The target is a lectin from Solimonas: MKPAIILLAAAAALSACQRGSGENSPPVDSAPEPAAVAPEPPKQEETVGFRGFGPAHFGDGEAAVRLAWGRPLKAAGSEPGSCLQLFPDPAPARGFGTSFMLVEGRFARFDVDEALFPAPGGGRVGSSAQELQQHYGGRIEEVPHKYVAGAKYYIVRAPEGGEARLIFEVSPEGRVQRWRIGLPPAVDYVEGCS

The starting binder is a nanobody, numbered sequentially along its chain: QVQLQESGGGLVQPGGSLRLSCAASGLTDSYNIYSWYRQAPGKERELVATTGAVFFGPQYADSVKGRFTISRDNAKNTVSLQMNSLKPEDTAVYYCNLARLENDEIVDYWGQGTQVTVSS

Folding the sequences together gives this model.
Amino acid sequence: MKPAIILLAAAAALSACQRGSGENSPPVDSAPEPAAVAPEPPKQEETVGFRGFGPAHFGDGEAAVRLAWGRPLKAAGSEPGSCLQLFPDPAPARGFGTSFMLVEGRFARFDVDEALFPAPGGGRVGSSAQELQQHYGGRIEEVPHKYVAGAKYYIVRAPEGGEARLIFEVSPEGRVQRWRIGLPPAVDYVEGCS
Amino acid sequence: QVQLQESGGGLVQPGGSLRLSCAASGLTDSYNIYSWYRQAPGKERELVATTGAVFFGPQYADSVKGRFTISRDNAKNTVSLQMNSLKPEDTAVYYCNLARLENDEIVDYWGQGTQVTVSS
């Protein structure tokens, strides 16, 4: 345990409050937004990208991922030394929500199966194939799904190059079921940690 | 070295308000999470509030939800705790905590604490 250095500080009186005059606001009769005013989530297109998740970059260790997430994560899946998946704890009511994959202790990909969390560029769970074409256009490579007839992977290259890929799993009906972003080979695993 | 300095504690009547502040020095550019903890006499230290992370907003102990608000100013490396509707059971020493990444481990730093006393 590392002790902190203790220092005493004297209090100083401060009296710099200004007076605002705000009683003149006119009434506004616009329809109220039905915002149930829960705290707003952070901007999601700024939380994940081709370099990682917030301050945790691909290639960083598990501690960086856990600090960036900031809530409990539980390990699951394969042997911890080679491939580890971290999931929200407690688990969401449906699916897994999000997960982080670490290969040989290094953050390698981020997976999402919920609609609330958009991918970089605007695609999300529930997007149609046509919406993906509008978002990503010529950066899409379509690959048949290995195990589900009629399903496809939509593989998106980073705008400025590099090895990271954004992959959407698209159902036979043409809807995104889940997406992931990360580095090969981990981003190409179709069965999580193998 | 990272050092944390709390201020803003004191004596207040029930129903009153205080604003605690914690200034961090010695930080390098890195991601940090601030928290406030408190410890009443004869009790264990407990988490009061923690700042938001990348995806989540701030988190609060059930006993302070709706009354306390944590906020941070990354440009000044400070975190504050606005405490409203104070109750005698909020009487405690309040500690600033900063969690950061060092050498692939999460490391915690602590201030020396500031006393908050709520009494008639």

All structures and binding outcomes here are computed, with none measured in the lab.

What happens to binding when the nanobody carries Y31V and R100I? Binding probably deteriorates sharply. Y31 in CDR1 rests against the target's P55, L67 and A68, while R100 in CDR3 only grazes L67. The variant has no reliable placement, but valine may be too short to replace the ring.

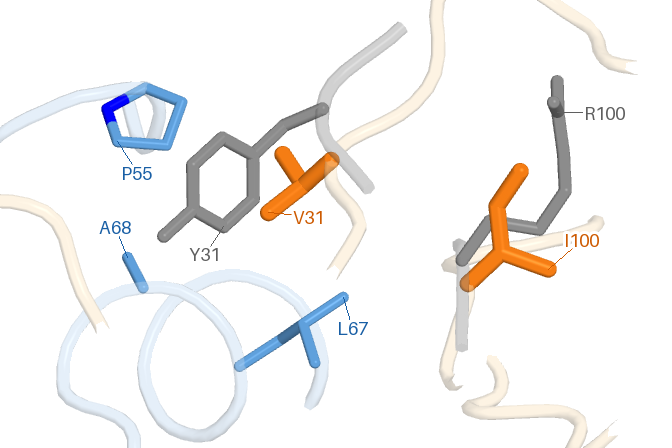
Y31V and R100I near target P55, L67 and A68, with old side chains gray, new ones orange and target residues blue. The close-ups each come from a single predicted structure, whose polar contacts are dashed; the text goes by what most predictions agree on, which may be fewer bonds.

Does pairing Y31I with F56G damage the interface? Yes, binding likely suffers badly, and no trustworthy pose emerges. Isoleucine keeps position 31 hydrophobic, but glycine removes the CDR2 ring that lies against target W69 and R71, a plausible source of the loss.

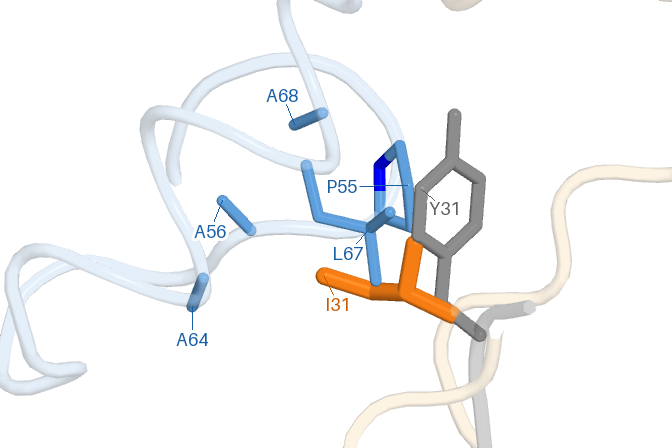
Y31I near target P55, A64, L67 and A68.

Do V54I and D104I favour binding or disfavour it? They are predicted to disfavour it strongly. V54 in CDR2 nestles against target T47, F53, G54 and P55, and D104 in CDR3 forms a salt bridge with target R106. The new pose is uncertain, so crowding and lost charge both remain suspects.

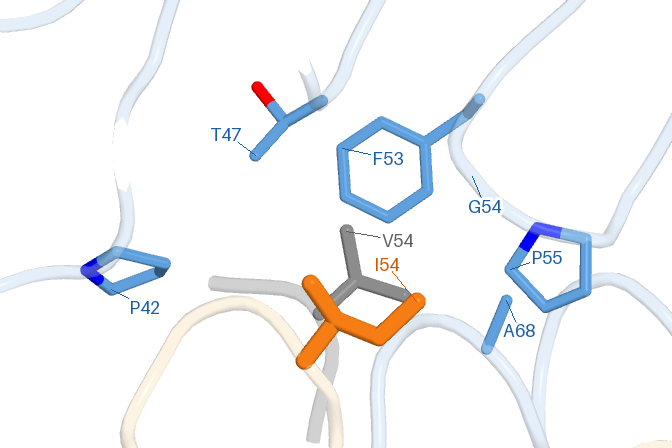
V54I overlaid on the earlier pose, near target T47, F53, G54 and P55.

How would you characterise the effect of Y34F, A53T and R100S? Neutral: predicted binding is about the same, though the pose differs. Neither residue at 34 makes steady contact, and serine at 100 grazes target L67 as arginine did. In CDR2, T53 brushes target A68, W69 and G70 like the alanine, and also L67. These contacts seem too light to matter, and the starting design stays.

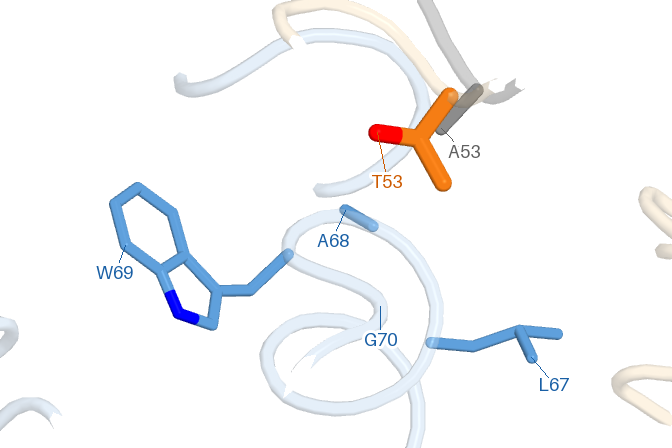
A53T near target L67, A68, W69 and G70, with the old binder overlaid on the new pose.

Do I33A, A53P and I106F weaken binding? Yes, greatly, in the prediction. The binder's I33 and I106 both press on L67 in a target helix, and I106 also meets A63. Alanine could leave a gap, phenylalanine could crowd the helix and proline could distort CDR2, but no dependable pose is available to decide.

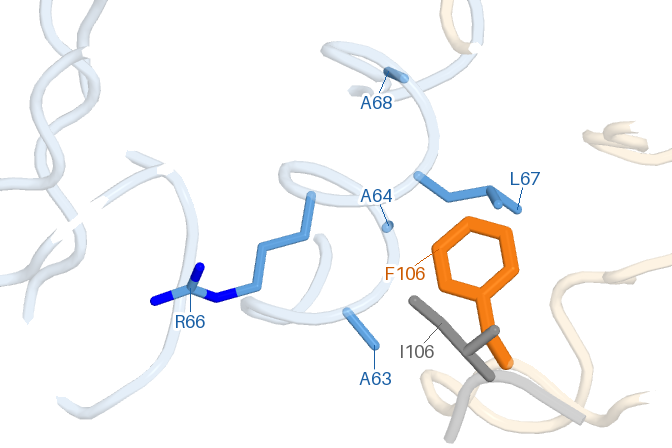
I106F overlaid on the earlier pose, near target A63, A64 and L67.

What becomes of binding with Y31F, A53Y and F56L? It probably falls steeply, and the binder finds no convincing position. Position 31 loses only a hydroxyl. The likelier culprits are a bulky ring at 53, where alanine already brushes the target, and the loss of the aromatic face against target W69 and R71.

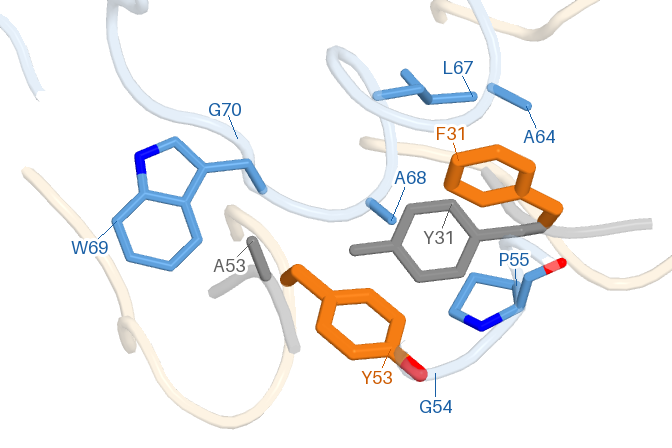
Y31F and A53Y overlaid on the earlier pose, near target P55, L67, A68 and W69.

Is the interface harmed by Y31V with D104T? Yes, binding likely suffers heavily. Valine shrinks the side chain covering target P55, L67 and A68, and neutral threonine cannot keep the salt bridge to target R106. With the pose unresolved, either could be responsible.

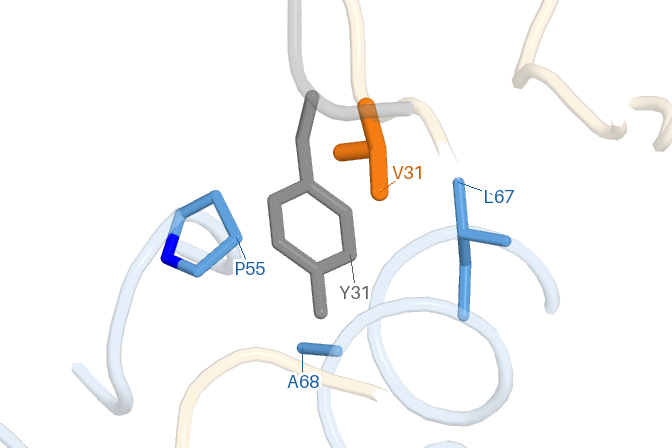
Y31V overlaid on the earlier pose, near target P55, L67 and A68.

Do Y31W, R100K and I106F work for binding or against it? Strongly against it, the prediction says, with no credible pose. Lysine preserves the charge at 100, whereas the other changes enlarge side chains already touching target L67. Overcrowding is a reasonable guess.

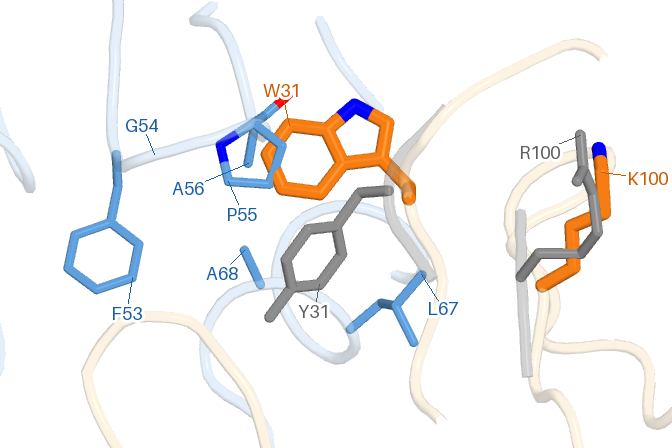
Y31W and R100K overlaid on the earlier pose, near target P55, L67 and A68.

What is the effect of Y31I, A53T and G57P? Favourable: predicted binding improves, and all three changes carry forward. In a shifted pose, I31 keeps target P55 and L67 and trades A68 for A64. T53 now packs against target W69 and hydrogen bonds to its backbone. Where glycine only grazed target R71, the backbone of P57 hydrogen bonds to it, and the binder's F55 also gains target F53.

Proline may stiffen CDR2 in a useful shape, though no change is tested alone. Since I31 is tolerated here, F56G looks the likelier cause of that earlier pair's loss.

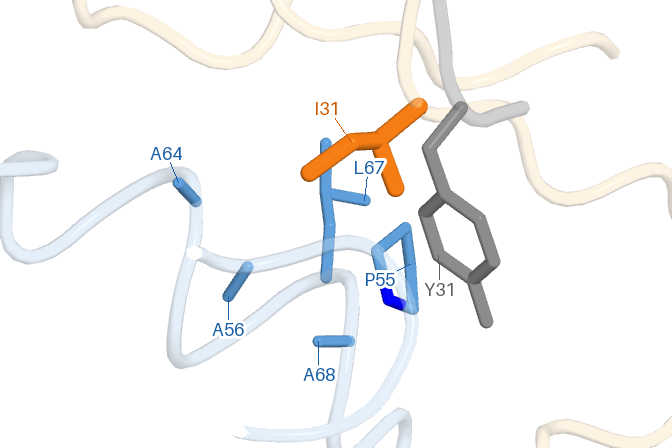
Y31I near target P55, A64 and L67, with the old binder overlaid on the new pose.

Do V54D, P57R and L101F weaken binding? Yes, it is predicted to fall far below the best design so far, with no settled pose. Aspartate brings charge to the valine's spot against target T47, F53 and G54. Arginine at 57 may repel target R71, and phenylalanine may be too large where L101 in CDR3 meets target A63 and A64.

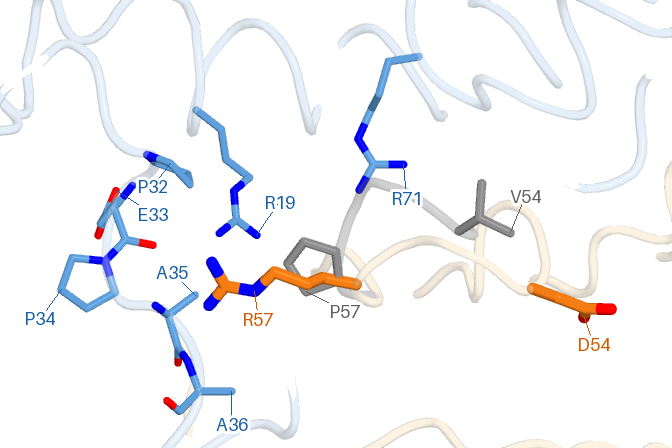
V54D and P57R overlaid on the earlier pose, with target R71 among the residues drawn.

How does binding respond to A99F, D104A and E105Y in CDR3? It probably deteriorates severely. A99 and E105 only skim target L67 and A63, respectively, and may lack room for rings, while alanine at 104 gives up the salt bridge to target R106. The variant cannot be placed reliably, so these remain inferences.

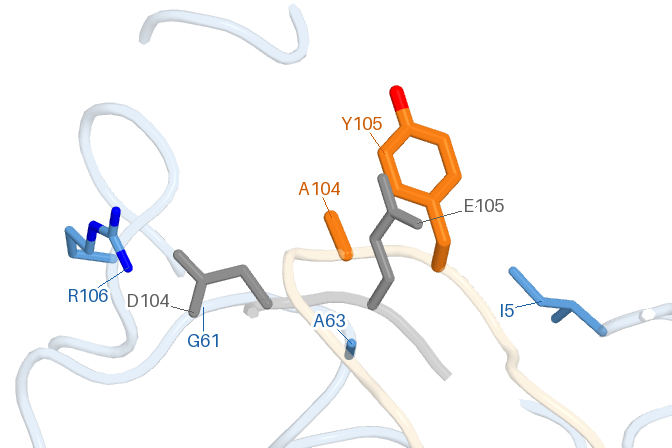
D104A and E105Y overlaid on the earlier pose, near target A63 and R106.

Do G52P and F55V in CDR2 damage the interface? No, they likely benefit binding, and this becomes the best design so far. The pose shifts, and V55 keeps the ring's contacts with target F53, W69 and F117 while giving up T47. Position 52 has no steady contact before or after. The contacts do not explain the gain, though proline may help by restraining the loop.

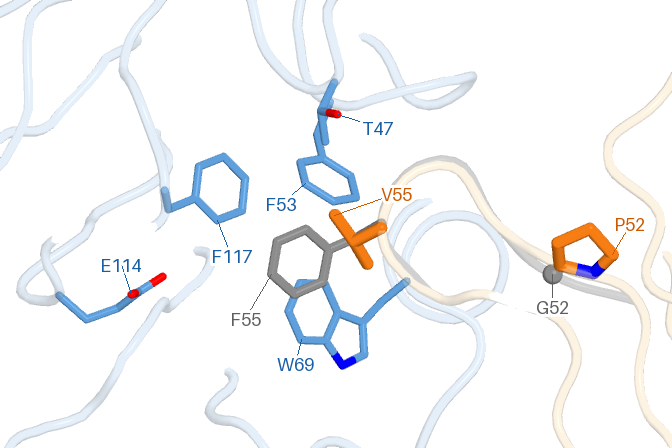
F55V and G52P, with target T47, F53, W69 and F117.

Do S30R and E105T favour binding or disfavour it? They disfavour it in the model and are dropped. Serine at 30 in CDR1 has no steady partner, whereas arginine hydrogen bonds to the backbone of target P55, leans on H57 and forms a salt bridge with D60. T105 skims target A63 as glutamate did. However, the pose shifts and the binder's Q59 loses its hydrogen bond to target R71, so the new contacts may come at the cost of the existing fit.

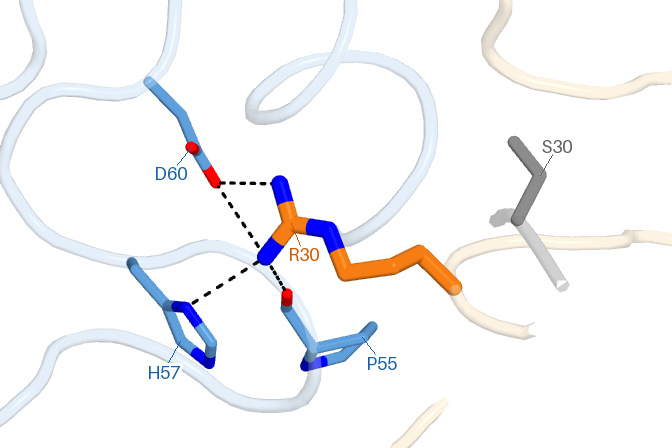
S30R near target P55, H57 and D60.

How would you describe the effect of V55I and Q59E in CDR2? Neutral: modelled binding is essentially unaltered, so neither is kept. Despite a shift in pose, I55 meets the same target rings as valine, F53, W69 and F117. E59 still lies against target R71, exchanging a hydrogen bond for a salt bridge in what may be an even trade.

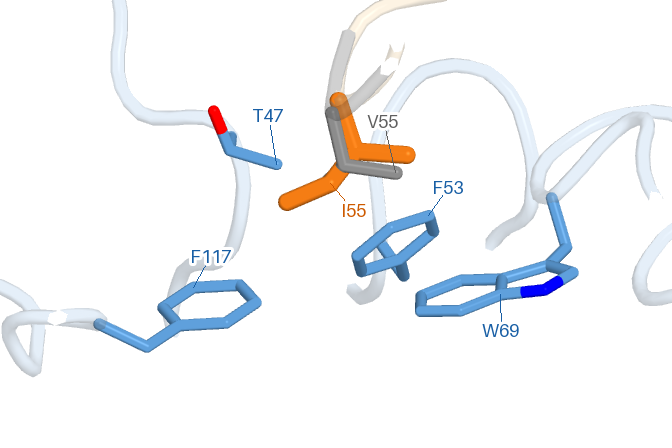
V55I near target F53, W69 and F117, with the old binder overlaid on the new pose.

Is binding weakened by I33S, T53Y and I106S? Yes, by a wide margin in the prediction. S33 only grazes target L67, which isoleucine pressed against, and S106 keeps L67 but loses A63. Y53 abandons target W69, hydrogen bond included, for P55.

As the pose shifts, the binder's P52 gains target G70 and its F56 gains F53 and F117, but V54 loses target T47 and G54, and V55 loses W69. The serines probably cover the helix poorly, while tyrosine may displace CDR2.

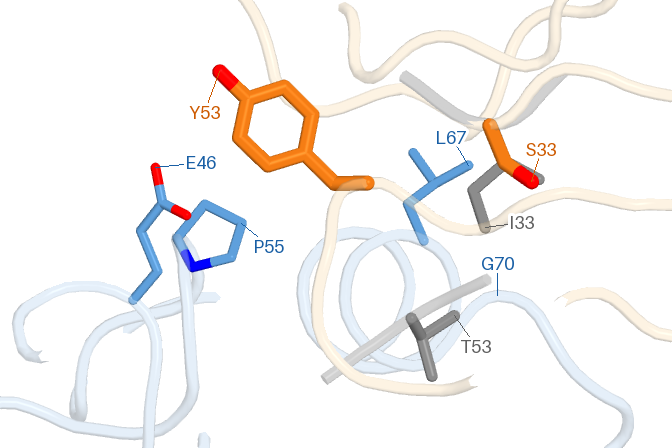
T53Y and I33S near target P55, L67 and G70, with the old binder overlaid on the new pose.

What happens to binding with T53R and I106R? It probably drops a long way. R53 touches target W69 and G70, but its hydrogen bond goes to the backbone of L67 instead of W69. Arginine at binder position 106 merely brushes target A63 and L67. The pose moves, V54 loses target G54, and both P57 and Q59 lose their hydrogen bonds to target R71. Long, charged side chains seem ill suited to these close quarters.

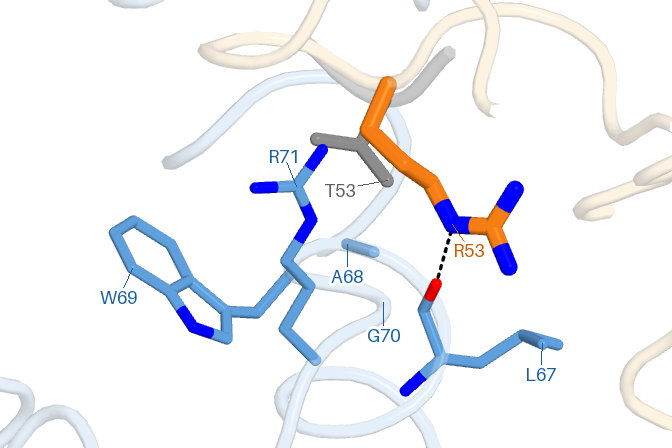
T53R near target L67, W69, G70 and R71.

The best design overall comes from the twelfth round and carries Y31I, G52P, A53T, F55V and G57P. It has a confidently modelled interface and is predicted to bind far better than the start: QVQLQESGGGLVQPGGSLRLSCAASGLTDSINIYSWYRQAPGKERELVATTPTVVFPPQYADSVKGRFTISRDNAKNTVSLQMNSLKPEDTAVYYCNLARLENDEIVDYWGQGTQVTVSS

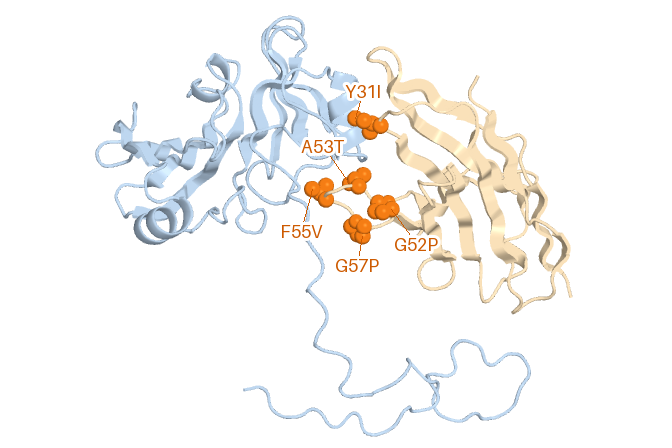
The final complex, with the target pale blue, the binder pale orange and the changed side chains as orange spheres.

Against this target, the predictions favour medium-sized hydrophobic side chains at binder positions 31, 33, 101 and 106, covering the helical face formed by target A63, A64 and L67. In CDR2 they favour threonine at 53 for the backbone of target W69, valine at 54 against target T47, F53 and G54, and valine or isoleucine at 55 against the target's aromatic rings. Prolines at 52 and 57 may hold this loop in shape. Target R71 is served by the binder's F56, the backbone of P57, and glutamine or glutamate at 59.

The predictions argue against bulk at 53, charge at 54, losing the ring at 56, and polar or aromatic residues at 106. Every variant replacing D104 also fares badly, although its salt bridge is not among the final design's main contacts. Because changes always come in groups, these preferences are inferences about combinations rather than proven effects of single residues.